Shaping a minibinder against a DUF7673 domain

The surface this binder covers is helical, with a strip of leucine, isoleucine and alanine side chains bordered by charged and polar ones. It belongs to a DUF7673 domain-containing protein from Comamonadaceae, and the binder is a three-helix protein of 66 residues. All structures and outcomes here come from computational prediction, so real binding may differ.

Target sequence: MQIAPANVGLKWQASASSRETRERRHRARLAQIQSTQVVCGRGDRARVDTEATLIERACLLADELAAHAATERGLEALSALLRRVEEDPSPRTRDIRVFIEAVWECKPLPLAALRTPCEPAQADMLAVLDAWRHSRCVLAEQVEGGLARVARAVERRR

Starting binder: MEKIEEEILEFAEEWIEIEDPEEMKRELKEFIKKIMKKTSKEDYDYVFNLFIISFIYVSEQKRKKQ

The predicted pose of the binder on its target:
Amino acid sequence: MQIAPANVGLKWQASASSRETRERRHRARLAQIQSTQVVCGRGDRARVDTEATLIERACLLADELAAHAATERGLEALSALLRRVEEDPSPRTRDIRVFIEAVWECKPLPLAALRTPCEPAQADMLAVLDAWRHSRCVLAEQVEGGLARVARAVERRR
Amino acid sequence: MEKIEEEILEFAEEWIEIEDPEEMKRELKEFIKKIMKKTSKEDYDYVFNLFIISFIYVSEQKRKKQ
């Protein structure tokens, strides 16, 4: 993927390249749902249960669509939180930085930090947590600007 | 089979807007059971492929409208 980003237009290319990779994996997971089967019986009398198979595939489809959507919303929300920190590096955004660090490094998060920021930032935090629990990608690596941007926001040098 | 294709697409367009994940699963299960009653067993794989294609399509259309 190092081929895609090169210059000032990199925001589109880098974001599109990362998004293209996530979309490709999403479509691969959707395609693999077709190979899922529910089997009933034991040993050499095992049979594919067609009705249960279609129901299970439907559940997997719903799960994958929800997880992918939540992941994409969470990445946008994380970028918005990073922007708040970048635009106001004062102590007023300390709780946002604490949140970002906790999500990136799995550190303890005081629940009060979810209430201190303004309501739009709180909504973004919830969207990030929703994406985080699905574990489809490392959010700090996939967000626009990647690890370098996240490290600057939490005062890390990586 | 053309009517089933249209029915699946109509469902997908409405279903993608559901916000509650448990409602999403319930509605999808119920819809699939209804379609299975209209479809012979030999067409089940084809029908499910239509689900996948339709849901990918509506997801892409929604993303483009951002």
């Amino acid at each position: 993927m190092q081929i895609a980003p090169a210059n000032v237009g990199l925001k589109w290319q880098a974001s599109a390249s990362s998004r293209e990779t996530r979309e490709r994996r999403h479509r691969a997971r959707l395609a693999q749902i077709q190979s899922t089967q529910v089997v009933c019986g034991r040993g050499d009398r095992a049979r594919v249960d067609t009705e249960a198979t279609l129901i299970e595939r439907a559940c997997l489809l719903a799960d994958e669509l929800a997880a992918h959507a939540a992941t994409e919303r969470g990445l946008e929300a994380l970028s918005a939180l990073l922007r708040r920190v970048e635009e106001d590096p004062s102590p007023r955004t300390r709780d946002i930085r604490v949140f970002i660090e906790a999500v990136w490094e799995c550190k303890p998060l005081p629940l009060a930090a979810l209430r201190t920021p303004c309501e739009p930032a709180q909504a973004d935090m919830l969207a990030v947590l929703d994406a985080w629990r699905h574990s489809r990608c490392v959010l700090a690596e996939q967000v626009e600007g990647g690890l370098a941007r996240v490290a600057r926001a939490v005062e890390r040098r990586r | 089979m053309e009517k089933i294709e249209e029915e699946i697409l109509e469902f997908a367009e409405e279903w993608i807007e559901i916000e509650d994940p448990e409602e999403m699963k319930r509605e999808l299960k119920e819809f699939i059971k209804k379609i299975m009653k209209k479809t012979s067993k030999e067409d089940y794989d084809y029908v499910f492929n239509l689900f996948i294609i339709s849901f990918i399509y509506v997801s892409e259309q929604k993303r483009k409208k951002q």

Every change is made in the binder, and each step is compared with the current lead, initially the starting design.

Step 1. What do K33N in helix 2 and F48Y in helix 3 do together? Result: Predicted affinity falls. In the current lead, K33 rests on target I55, and F48 sits among target I33, Q34, L54, R57 and A58. The variant has no reliable pose. A hydroxyl may suit that largely nonpolar site badly, or asparagine may be too short, but the effects cannot be separated.

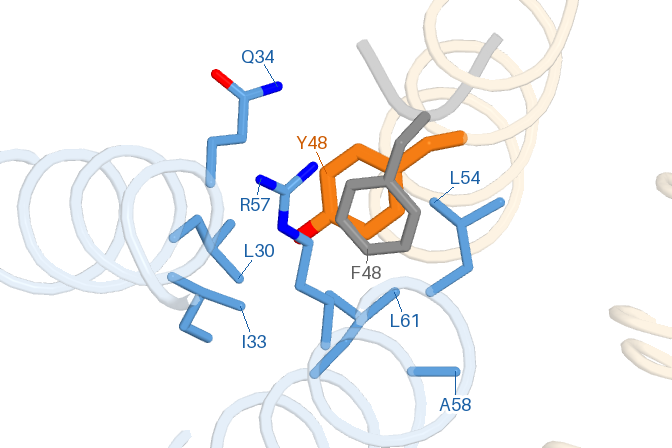
F48Y beside target I33, L54, R57 and A58, with the old side chain gray, the new one orange and target residues blue. Here and below, any dashes link polar atoms that lie close in one sampled model; only those that persist from model to model count as bonds in the text.

Step 2. How does the design respond to E60A in helix 3? Result: Predicted affinity stays about level, and the current lead stands. The salt bridge to target R27 disappears, while binder F48 gains target L61 and binder I52 gains target L30. The bridge may be worth little, or the added packing may offset its loss.

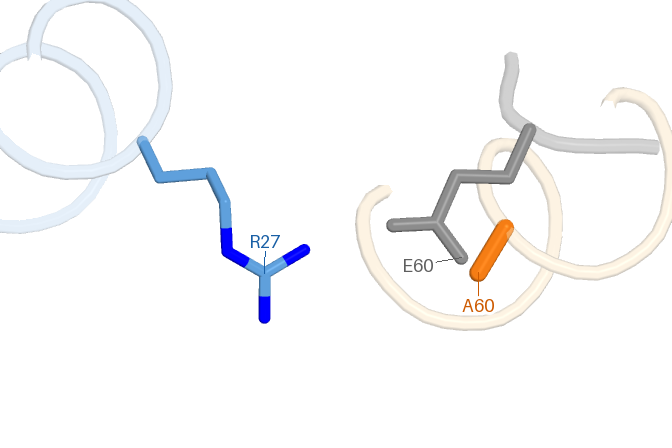
E60A with target R27.

Step 3. What follows from combining K33F, Y44F and E60Q? Result: This is a far poorer predicted binder, with no dependable pose. Beforehand, binder K33 meets target I55, binder Y44 lies against target T50 and L54, and binder E60 pairs with target R27. Since step 2 tolerates losing that pair, suspicion leans toward the other changes, though neither is isolated.

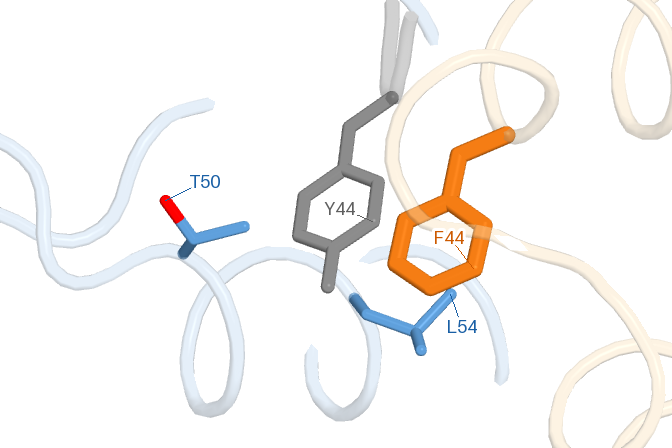
Y44F with target T50 and L54.

Step 4. How does K33R fare alongside R63M, near the end of helix 3? Result: Predicted affinity rises, and both changes enter the current lead. Binder R33 keeps the contact with target I55 and adds a salt bridge to target E51. Binder R63 sat near the similarly charged target R19, whereas methionine nestles against target H68 and A69. The new ion pair, relief of repulsion and extra packing may all help, even though binder D45 loses its bridge to target R57.

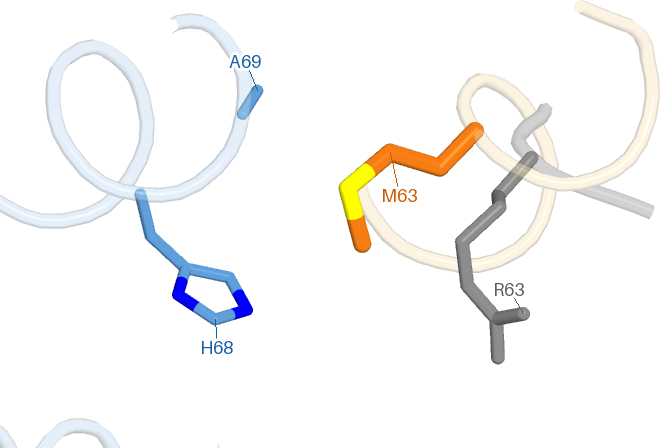
R63M with target H68 and A69, the old binder superimposed on the new pose.

Step 5. What happens with K25R and I32Q, both in helix 2? Result: Predicted affinity drops sharply, and the pose becomes uncertain. In the current lead, K25 pairs with target D63, and I32 fits against target L54, I55 and A58. Arginine keeps the charge, so a polar amide in that hydrophobic patch is the likelier, but unproven, cause.

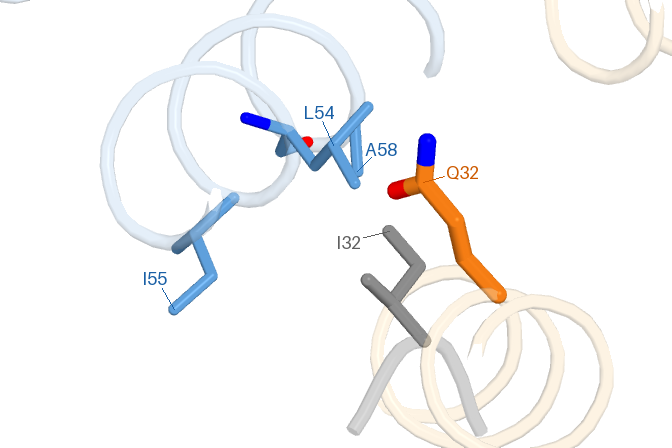
I32Q with target L54, I55 and A58.

Step 6. What is the effect of K29V in helix 2? Result: Predicted binding hardly moves, and the change is not kept. Lysine touches target I55 and C59, while valine reaches only I55. Nearby contacts are traded, with binder L28 gaining target L61 and A62 and binder F48 losing target A58. The lysine's charge appears dispensable.

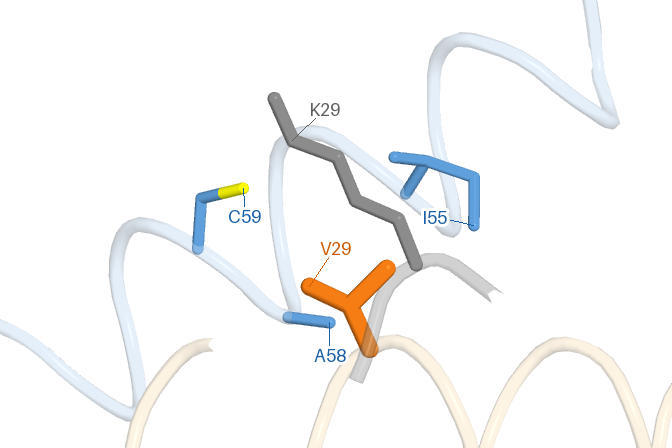
K29V with target I55, A58 and C59.

Step 7. What comes of W15Y in helix 1 with F55L and I56A in helix 3? Result: The combination is predicted to improve binding and becomes the current lead. Binder Y15 only grazes target A62, where tryptophan met both A62 and L65, and binder A56 largely withdraws from target L30. Binder L55, however, spans target L61 and L65, where phenylalanine reached only L61. Binder F51 and I52 also settle onto target L61, and binder D45 regains target R57, although the binder's polar links to target Q34 and R27 go. Smaller side chains may let the helices seat better, but no single change can claim the gain.

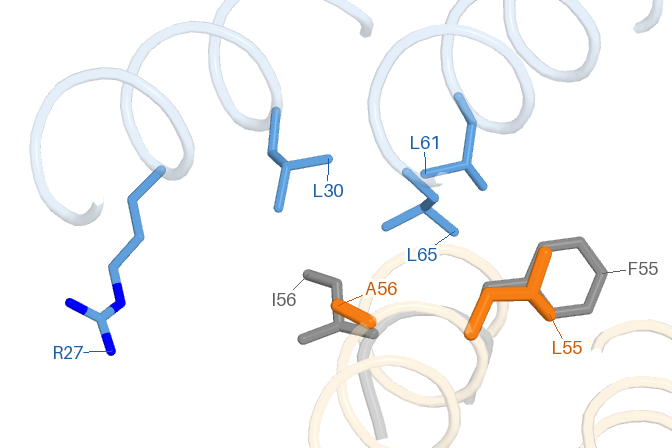
F55L and I56A with target R27, L30, L61 and L65.

Step 8. What does F51Y do in helix 3? Result: Predicted affinity decreases steeply. Either ring contacts target L61, but with tyrosine, binder L28 and I32 lose target A58, and L28 meets target A62 instead. The added hydroxyl is probably hard to accommodate in these nonpolar surroundings.

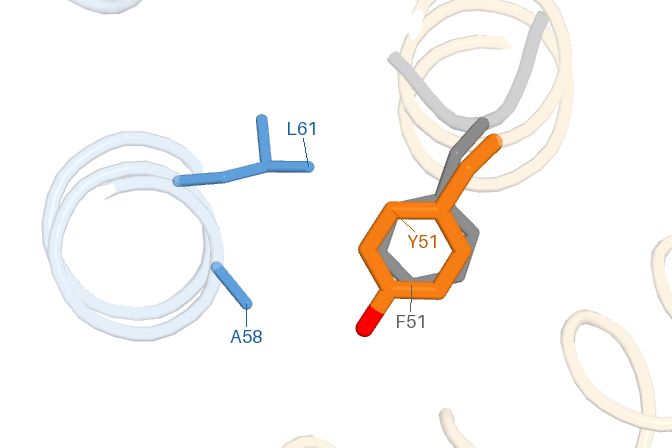
F51Y with target A58 and L61.

Step 9. How does Y44K in helix 3 compare? Result: It is predicted to impair binding severely. Tyrosine covers target T50 and L54, whereas lysine finds no lasting contact. The neighbors suffer too, with binder M36 losing target E51, binder D45 losing target R57 and binder F48 losing target A58. A broad ring seems to support this end of the interface in a way that a flexible, charged chain cannot.

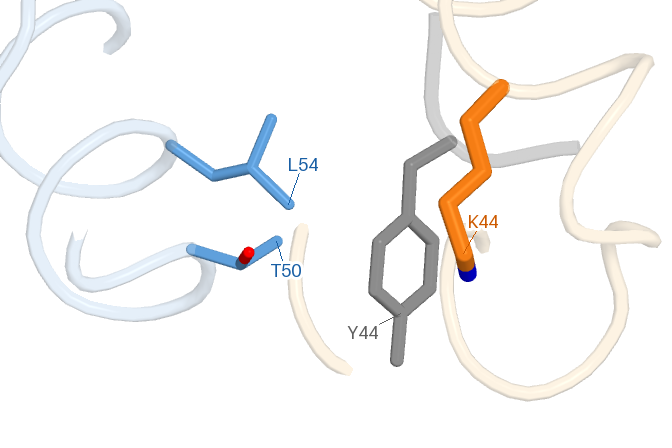
Y44K with target T50 and L54.

Step 10. What about F51L together with L55K? Result: The variant is a much poorer predicted binder. Binder L51 scarcely reaches target L61, and binder K55 keeps target L65 but loses L61. Binder R33 also loses its salt bridge, and binder M63 its contact with target H68 and A69. Reduced bulk and a charge beside the target's leucines are both plausible causes.

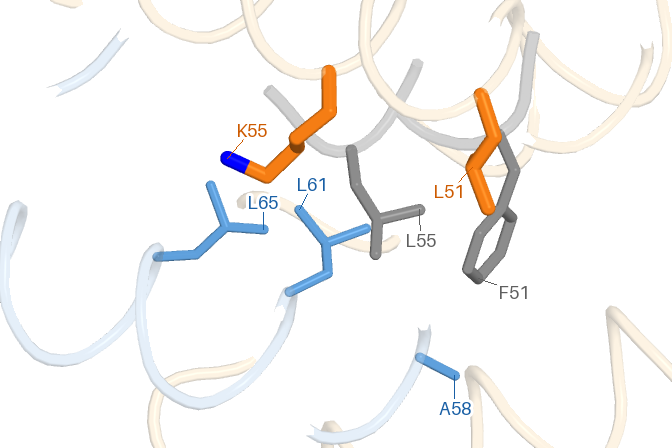
L55K and F51L with target A58, L61 and L65.

Step 11. Where do K29R and A56L take the design? Result: Predicted affinity falls a long way. Binder residue 29 moves from target I55 to C59. Binder L56 presses against target R27 and L30, where alanine made little contact, and binder M63 loses target H68. Crowding is possible, but earlier leads carried isoleucine at position 56, and the contacts do not clearly explain the drop.

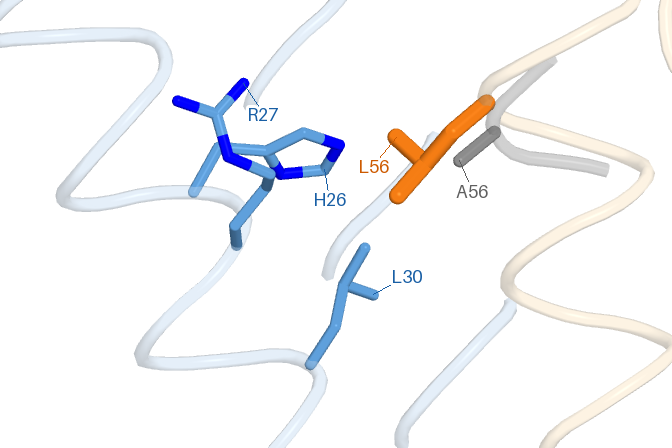
A56L with target H26, R27 and L30, the old binder superimposed on the new pose.

Step 12. What is the outcome of M36V in helix 2? Result: A large decrease in predicted affinity follows. Methionine extends to target E51 and L54, while valine merely brushes L54. Both are hydrophobic, so reach probably matters, and valine's branching is also less suited to a helix.

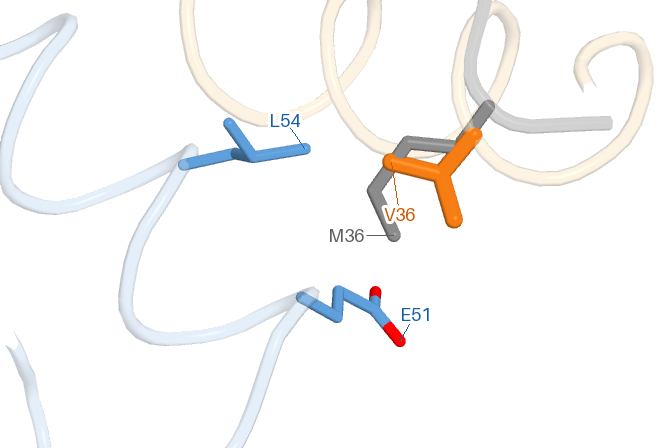
M36V with target E51 and L54.

Step 13. How do R33K, M36S and M63R act together? Result: They are predicted to impair binding greatly. Binder K33 touches target I55 but lacks the bridge to target E51, and binder S36 hardly reaches target L54. Binder R63 gives up target H68, A69 and E72 and sits near the positive target R19 again. The pose shifts as well. The decline agrees with steps 4 and 12, though each change's share is unknown.

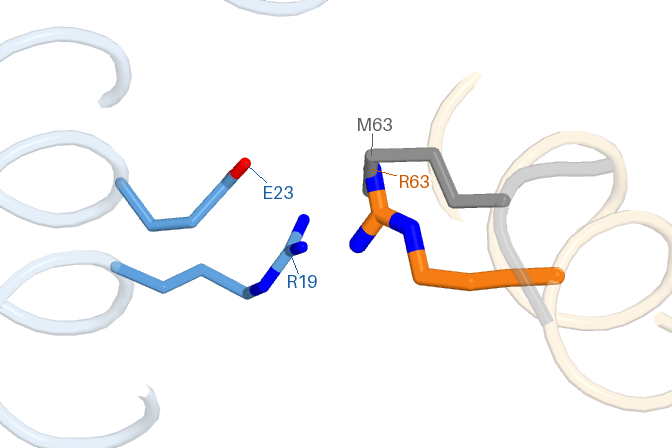
M63R with target R19 and E23, the old binder superimposed on the new pose.

Step 14. What do D45G and N49I bring to helix 3? Result: Predicted affinity decreases markedly. Glycine removes the salt bridge to target R57, and binder residue 49 only skims target Q34, before and after. The binder shifts, its R33 losing target E51 and its F48 losing target A58. Step 4 improved without the bridge to target R57, so glycine's tendency to loosen a helix, or the isoleucine, may also contribute.

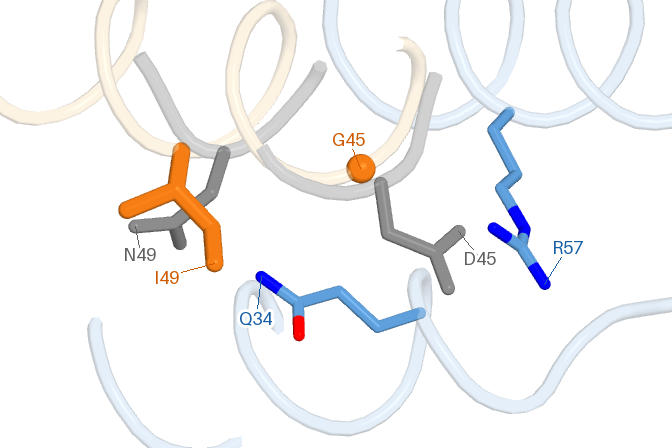
D45G and N49I with target Q34 and R57.

Step 15. What does S59Q do in helix 3? Result: This is a better predicted binder, and it becomes the current lead. Serine lightly touches target L65, and glutamine has no persistent target contact. The pose shifts, bringing binder P21 onto target A66 and binder M24 onto target L65 and A66, while binder R33, L55 and M63 lose target E51, L61 and H68, respectively. The benefit looks indirect, perhaps from glutamine's greater helix propensity. The new contacts alone cannot explain it, since they also appear in step 14.

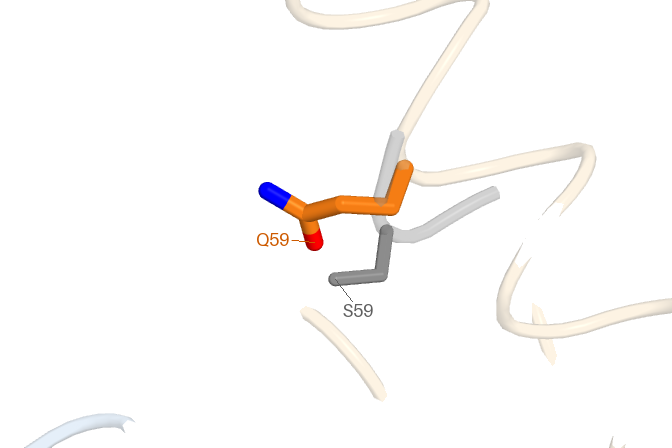
S59Q, with the old binder superimposed on the new pose and no target residue near enough to draw.

Step 16. What happens with L9K in helix 1 plus N49G and V58A in helix 3? Result: Predicted affinity is essentially unchanged, so the current lead remains. Binder positions 9 and 58 stay clear of the target, and position 49 still only grazes target Q34. Binder R33 recovers its bridge to target E51 and the backbone of binder D45 hydrogen-bonds to target Q34, but binder P21 and M24 lose their contacts. These trades may cancel.

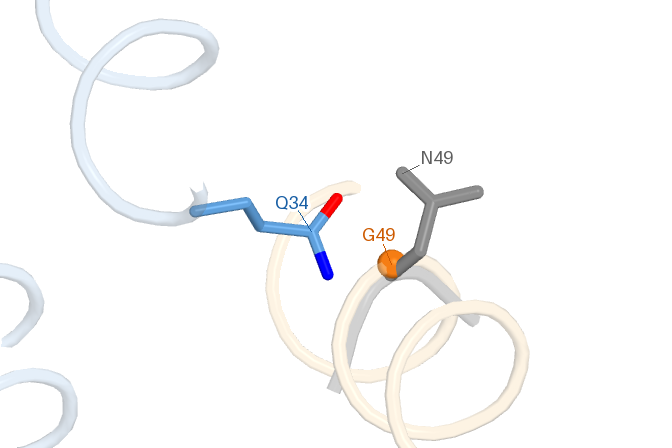
N49G with target Q34.

The best design is the one from step 15, carrying W15Y, K33R, F55L, I56A, S59Q and R63M. Its predicted affinity is far above that of the start, and its interface is modelled with confidence.

Final binder: MEKIEEEILEFAEEYIEIEDPEEMKRELKEFIRKIMKKTSKEDYDYVFNLFIISLAYVQEQKMKKQ

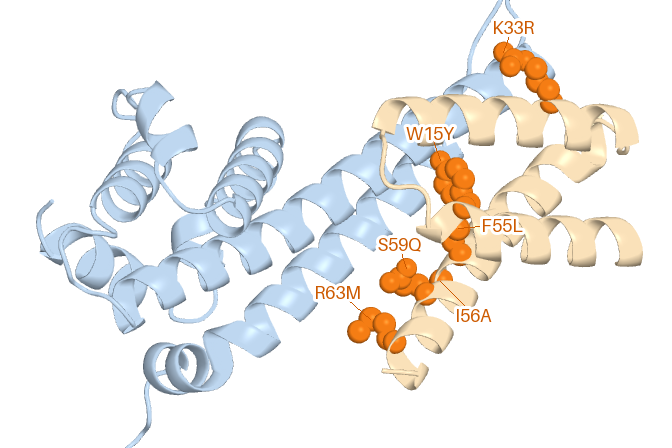
The whole final complex, with the target pale blue, the binder pale orange and side chains that differ from the start as orange spheres.

The predictions favor a binder that covers target L54, I55, A58, L61, A62 and L65 with well-fitted nonpolar side chains from helices 2 and 3. Single changes give the clearest guidance, favoring methionine's reach at binder position 36, an aromatic ring at 44 and phenylalanine at 51. Binder L28, I32 and F48 complete this core, and P21 and M24 extend it toward target A66.

Around the core, the predictions favor glutamine at binder position 59 and, as parts of combinations, arginine at 33, tyrosine at 15, leucine at 55, alanine at 56 and methionine at 63. The final model has salt bridges from binder K25 to target D63 and from binder D45 to target R57, though neither is tested alone, and those to target R27 and E51 appear expendable.

In the binder, the predictions argue against shortening residue 36, putting lysine at 44 or adding a hydroxyl at 51. Less certainly, they disfavor more polar side chains at 32, 48 and 55, glycine at 45, and a positive charge facing target R19.